Client: The target is a thioesterase superfamily protein: MFSKHYDVEDSHIDFQGVVDGLYYPFYMEWTRHAFMREALGIDIEEEFKQGKVYMVLEYSLRFRKSLQKGDRLEVTCQVEKNEKRNRVNFVQQIKVDGITYAEATFVATCLINGRPSMPEAVTNTLAL
The starting minibinder is: SELERAYDSYVDRARRANLNVEELYRFAQSFIYVARSLADDDEDDRFARVVLAFVDEALRIAQ

The predicted pose of the binder on its target:
Amino acid sequence: MFSKHYDVEDSHIDFQGVVDGLYYPFYMEWTRHAFMREALGIDIEEEFKQGKVYMVLEYSLRFRKSLQKGDRLEVTCQVEKNEKRNRVNFVQQIKVDGITYAEATFVATCLINGRPSMPEAVTNTLAL
Amino acid sequence: SELERAYDSYVDRARRANLNVEELYRFAQSFIYVARSLADDDEDDRFARVVLAFVDEALRIAQ
């Protein structure tokens, strides 16, 4: 399973001493963009320059445990089928020492050639 | 239409802000959200064409 590791930085901590919930989607976005580049061979910034626009349409995020200062995060990313063929789900978790602290599903599409369409580079990962 | 007015407003803002490509990608995401809220459910192709037209114009401005 694809994953990236991060250390919690002091700037991520809110006044109550835990990671601000707004950083959870940032950790996930950083990991998802790395997944697209490293696992799928997709540089979304370069694709954007060529008129191919990857976008998140919606996401849901569930918090299970608060991330703390000093935690070393493992953020996972996998892709799964959406009921609409022009969409996919990116399913992601934030783990500390193998325990899931948060989980999310990001519904994504790509705008190309005047319509929503999901490139084969992404959908080929669903063949299994 | 509201979608056309939003397009014009976002193009003007992109022109004024002098954005680089990474900033433009983020700004385009904002426009996409607005455009999606203004497009009818059965207008996926119109939505996509308007967004892609915005991206094309914004990239031209940034060059």
């Amino acid at each position: 399973m694809f994953s990236k590791h991060y250390d919690v930085e002091d700037s991520h901590i809110d006044f109550q001493g835990v990671v601000d919930g707004l950083y959870y989607p940032f950790y996930m976005e950083w990991t998802r963009h790395a997944f697209m580049r490293e696992a799928l061979g997709i540089d979304i910034e370069e694709e954007f320059k060529q008129g191919k626009v990857y976008m998140v349409l919606e996401y849901s995020l569930r918090f299970r445990k608060s991330l703390q200062k000093g935690d070393r995060l493992e953020v996972t990313c996998q892709v799964e089928k959406n009921e609409k063929r022009n969409r996919v789900n990116f399913v992601q978790q934030i783990k500390v020492d193998g325990i899931t602290y948060a989980e999310a599903t990001f519904v994504a599409t790509c705008l190309i050639n005047g319509r929503p369409s999901m490139p084969e580079a992404v959908t080929n990962t669903l063949a299994l | 239409s509201e979608l056309e007015r939003a397009y014009d407003s976002y193009v003007d803002r992109a022109r004024r802000a002098n954005l680089n490509v990474e900033e433009l990608y983020r700004f385009a995401q904002s426009f996409i959200y607005v455009a999606r809220s203004l497009a009818d459910d059965d207008e996926d192709d119109r939505f996509a064409r308007v967004v892609l037209a915005f991206v094309d114009e914004a990239l031209r401005i940034a060059q």

Consultant: All structures and outcomes here are computed rather than measured, with each effect drawn from a comparison of predicted interfaces.

Client: Binder R49, in helix 3, rests against target G114. Is R49K affinity-enhancing, affinity-reducing or neutral?

Consultant: Strongly affinity-enhancing in the prediction, so it becomes the running best. The lysine makes no steady target contact, leaving the gain unexplained.

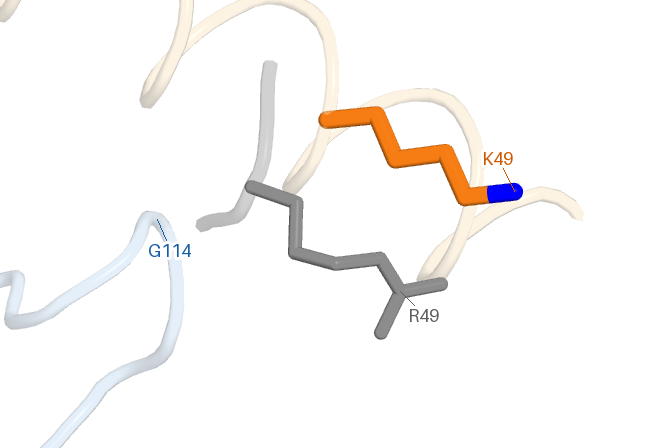
R49K beside target G114, with the old side chain gray, the new one orange and the target blue. In every panel, a dashed line is a polar contact in that particular model; only those that persist from model to model count as bonds in the text.

Client: Binder A48, in helix 3, touches target G114 and R115. Might A48L bind more poorly?

Consultant: Yes, much poorer binding is expected. The variant has no reliable placement on the target. Leucine's particular shape may fit badly against this backbone.

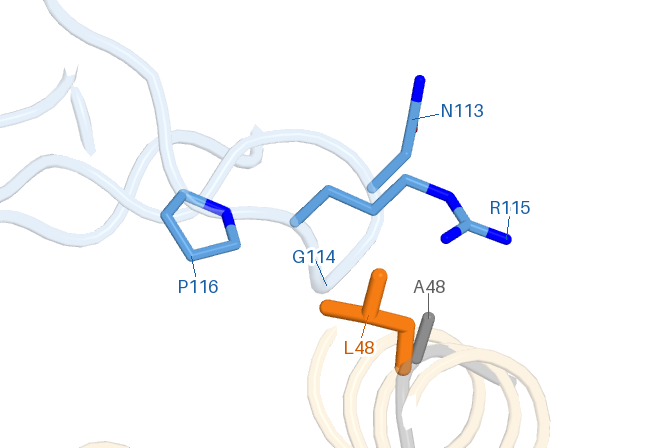
A48L laid onto the earlier design's pose, near target N113, G114, R115 and P116.

Client: In binder helix 3, V51 meets target G114, while L59 meets target F48 and K49. Does V51N with L59K strengthen or weaken the complex?

Consultant: It greatly weakens the modelled complex, whose arrangement becomes uncertain. Making hydrophobic contacts polar probably hurts, though neither substitution can be blamed individually.

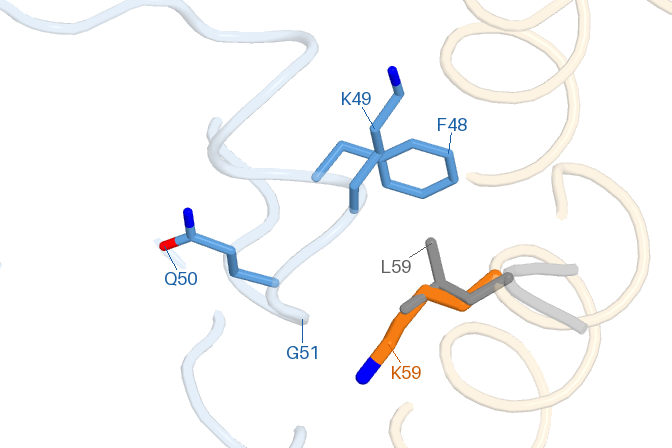
L59K near target F48, K49, Q50 and G51.

Client: Binder I32, in helix 2, nestles against target V53, M55 and L111. What does I32E do to affinity?

Consultant: It lowers predicted affinity sharply, and no dependable pose emerges. Burying a carboxylate against these hydrophobic strand residues is probably costly.

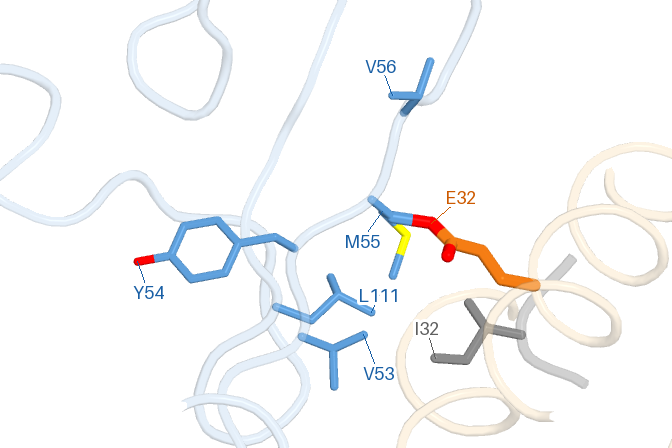
I32E with target V53, M55 and L111.

Client: Binder D45, in helix 3, forms a salt bridge with target R115. Does D45E reduce the binder's hold?

Consultant: Yes, the predicted hold is greatly reduced. The bridge survives, but binder Q29 loses contact with target M55. The longer side chain may shift how the binder sits.

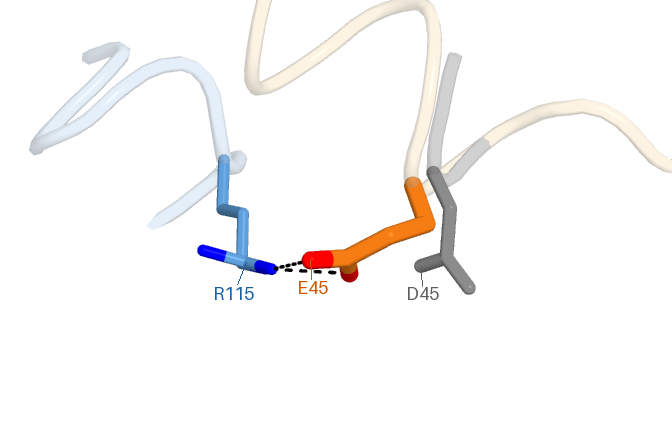
D45E beside target R115.

Client: Binder L52, in helix 3, touches target N113. How would you classify L52K?

Consultant: As affinity-enhancing in the prediction, so it joins R49K in the running best. Lysine keeps that contact, and binder V55 gains one with target V53. A long chain with a charged tip may suit this polar loop better.

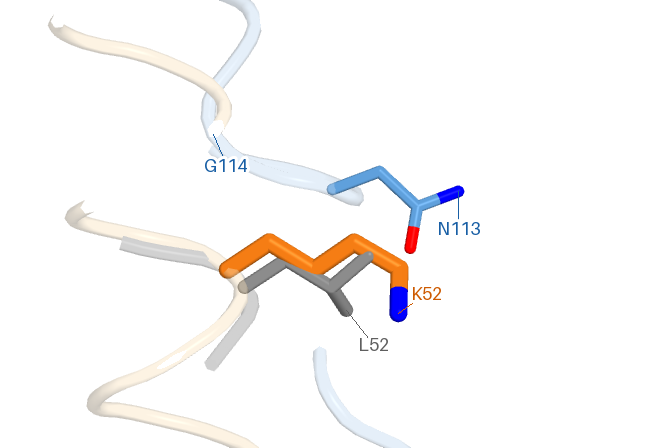
L52K near target N113 and G114.

Client: Binder L59 lies against target F48 and K49. Might L59W bind more poorly?

Consultant: Yes, poorer binding is expected. Tryptophan keeps target K49 but loses F48. Binder V55 switches from target V53 to F48, and binder V21 loses target K49, suggesting that the bulky ring disturbs the surrounding fit.

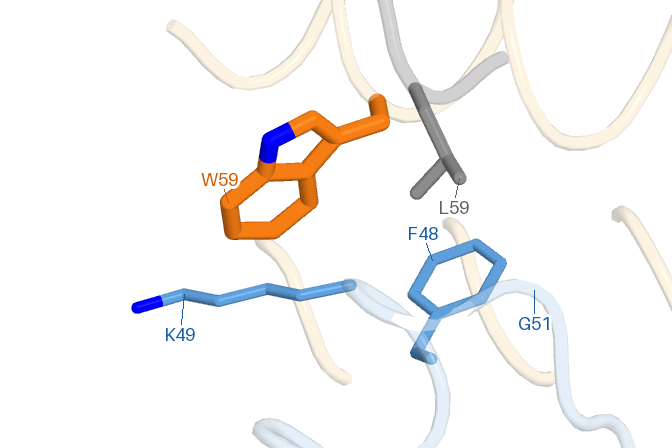
L59W near target F48, K49 and G51.

Client: In binder helix 3, A48 contacts target G114 and R115, while A58 grazes target F48. Does A48T with A58Y strengthen or weaken the complex?

Consultant: It weakens the predicted complex severely, leaving no trustworthy pose. Either larger side chain could fit poorly, but their effects cannot be separated.

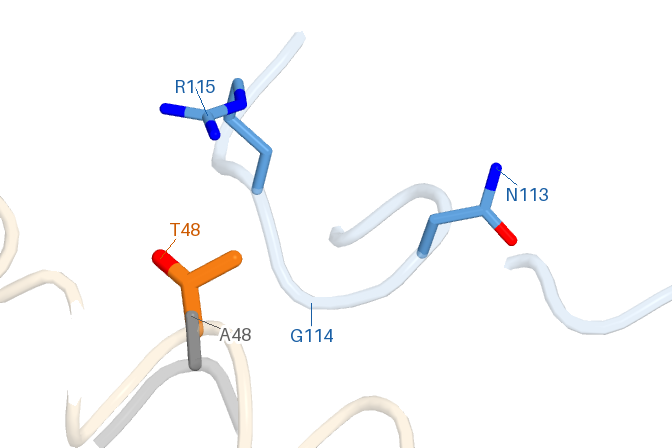
A48T near target N113, G114 and R115.

Client: Binder L24, in helix 2, only brushes target F48, and binder A62, in helix 3, has no consistent contact. What do L24M and A62L together do to affinity?

Consultant: They raise predicted affinity, and both enter the running best. Methionine settles against target F48, while the new leucine skims it. Fuller hydrophobic cover of that ring may explain the pair's gain.

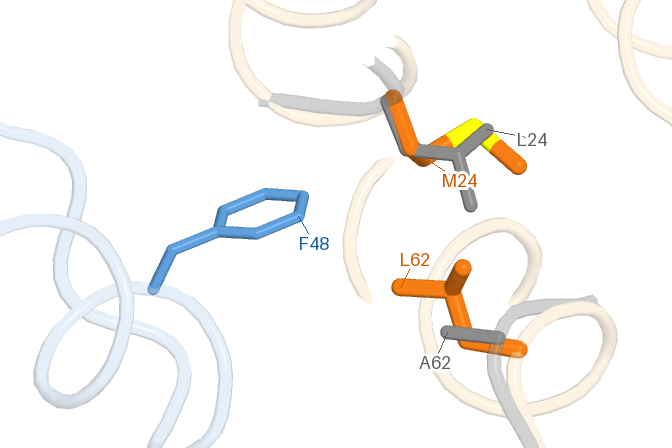
L24M and A62L around target F48.

Client: Binder D44, in helix 3, has only glancing contact with target R115. Does D44E loosen the hold?

Consultant: No, the predicted hold is about the same, so D44 stays. Glutamate also scarcely reaches the arginine, suggesting a peripheral position.

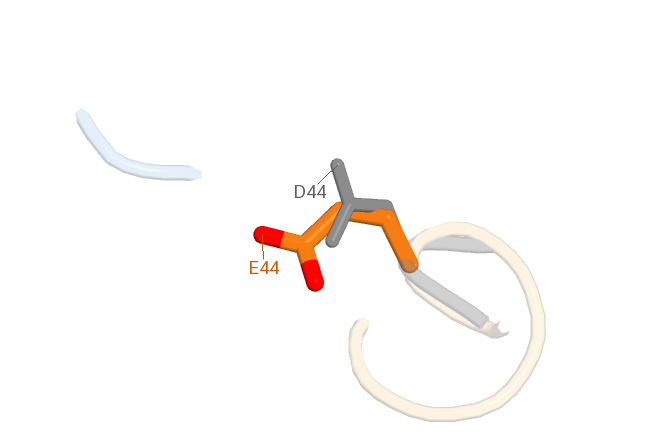
D44E, with no target residue close enough to be drawn.

Client: Binder Y33, in helix 2, touches target M55 and hydrogen-bonds to the backbone of target V56. Binder A48 meets target G114 and R115. How would you classify Y33F with A48I?

Consultant: Neutral in the prediction, so neither is kept. Phenylalanine loses the hydrogen bond but touches target M55 and L57, and isoleucine retains alanine's contacts. Binder V55 gains target G51 and V53, while binder D45 loses its salt bridge. Gains may offset losses, and size alone cannot explain the earlier results at binder position 48.

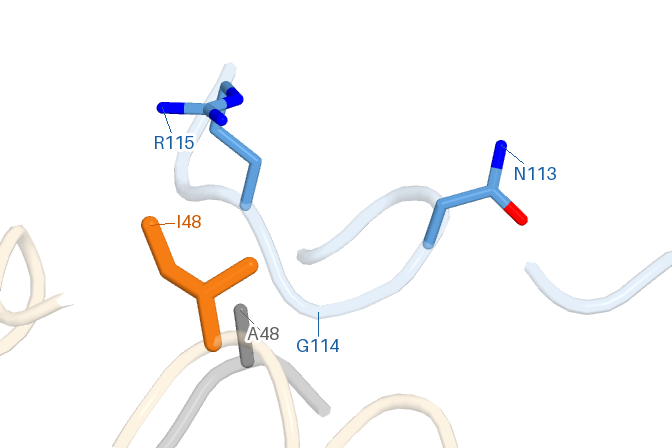
A48I near target N113, G114 and R115.

Client: Might Y33M, replacing that same tyrosine beside target M55 and V56, bind more poorly?

Consultant: No, similar binding is expected, and Y33 stays. Methionine touches target M55 without the hydrogen bond, and binder Y25 gains target V53. Hydrophobic contact may be enough here.

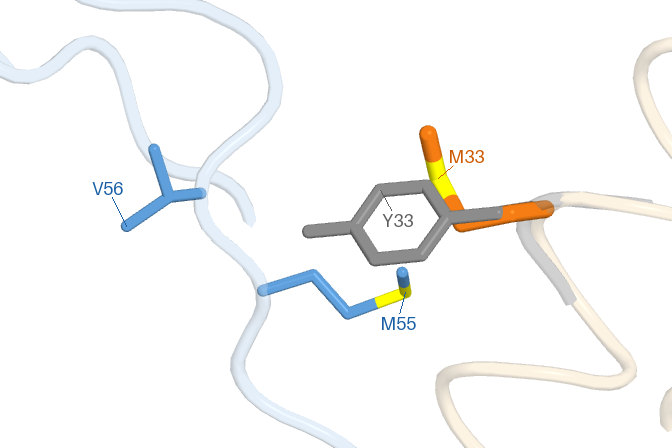
Y33M beside target M55 and V56.

Client: Binder E22, in helix 2, lies against target E45, another negative charge. Does E22S strengthen or weaken the complex?

Consultant: Neither, as modelled, so the running best is unchanged. Serine replaces the repulsion with a hydrogen bond to target E45, but lost packing may cancel the benefit.

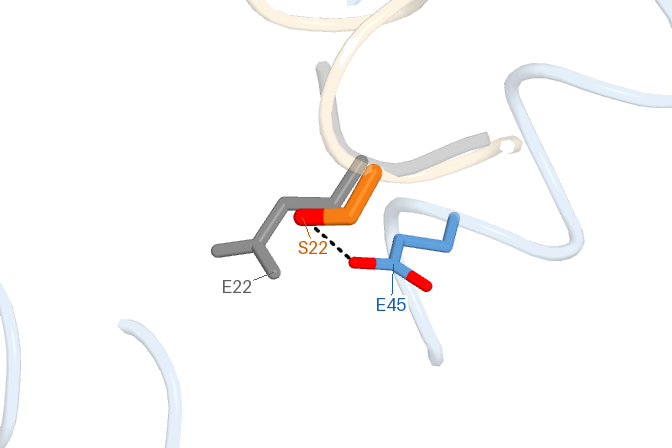
E22S beside target E45.

Client: Binder L59 still contacts target F48 and K49. What does L59F do to affinity?

Consultant: It lowers predicted affinity substantially. Like tryptophan, phenylalanine keeps target K49 but loses F48, although binder Y25 gains target V53. Leucine's branched shape apparently fits this target helix better than a flat ring.

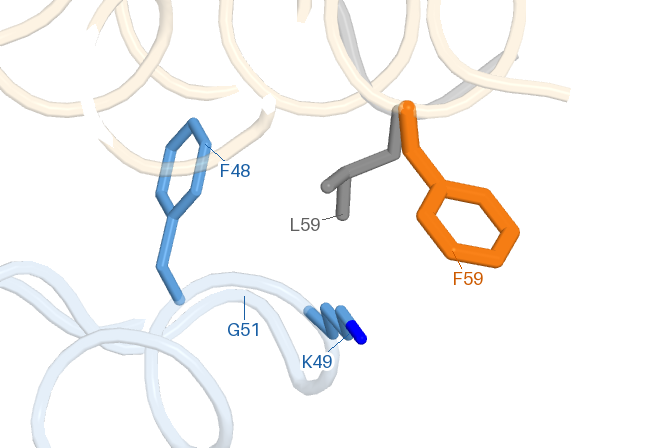
L59F near target F48, K49 and G51.

Client: Binder Y25, in helix 2, contacts target I44 and F48 and hydrogen-bonds to the backbone of target Y54. Binder F47, in helix 3, grazes target L111 and G114. Does Y25F with F47Y reduce the hold?

Consultant: No, the predicted hold is essentially unaffected, and neither is kept. Both rings retain their contacts apart from the hydrogen bond, and binder V55 gains target V53. The ring of binder Y25 probably matters more than its hydroxyl.

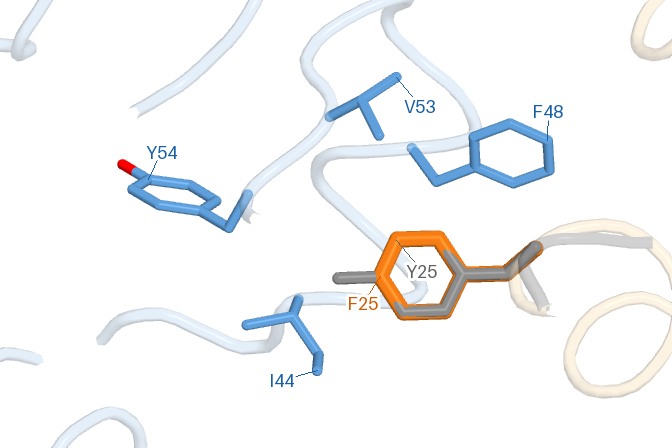
Y25F with target I44, F48, V53 and Y54.

Client: Binder E22 adjoins target E45. Binder Q29, also in helix 2, touches target M55 and hydrogen-bonds to the backbone of target Y54. How would you classify E22S with Q29K?

Consultant: As affinity-enhancing in the prediction, so both are kept. Serine hydrogen-bonds to target E45, while lysine keeps target M55 but loses the backbone bond. Binder R26 also loses its salt bridge with target E29. Since E22S alone is neutral, Q29K appears to help, by itself or together with serine, though the contacts do not show why.

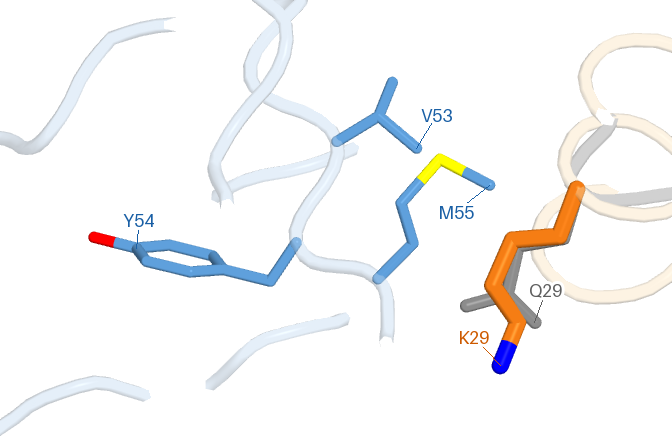
Q29K near target V53, Y54 and M55.

Client: Which variant ranks best overall?

Consultant: The one combining E22S, L24M, Q29K, R49K, L52K and A62L. It has a confidently modelled interface and is predicted to bind far better than the start.

Its sequence is: SELERAYDSYVDRARRANLNVSEMYRFAKSFIYVARSLADDDEDDRFAKVVKAFVDEALRILQ

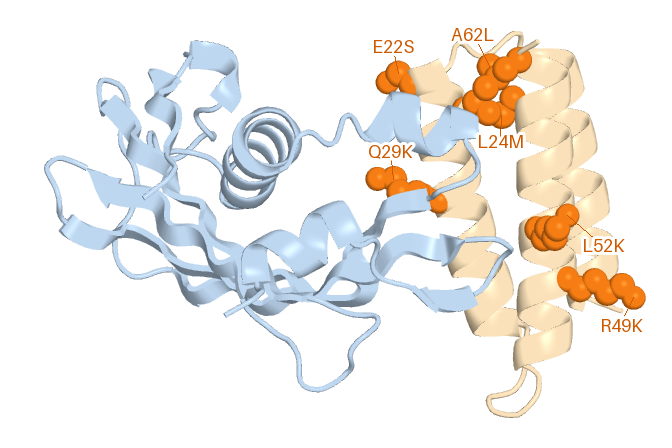
The final complex, with the target pale blue, the binder pale orange and side chains that differ from the start as orange spheres.

Client: What does this target want from a binder?

Consultant: The predictions favor hydrophobic cover over two patches. Target F48, on a helix, is met by binder M24, Y25, A28 and L59, with leucine clearly preferred to aromatic rings at position 59. Target strand residues V53, M55 and L111 are met by binder I32, supported by K29, Y33 and F47. Binder positions 25 and 33 seem to need packing more than their hydrogen bonds.

Around target N113, G114 and R115, the predictions favor binder K52 against the polar loop and the short aspartate at binder position 45 for the salt bridge. Binder A48 and V51 are the safest choices there, although isoleucine at 48 is tolerated alongside Y33F. Lysine is also favored at binder position 49, for unclear reasons, and at 29 when paired with S22.

They argue against burying a charge at binder position 32, lengthening D45 or placing leucine at 48, and against the pairs V51N with L59K and A48T with A58Y.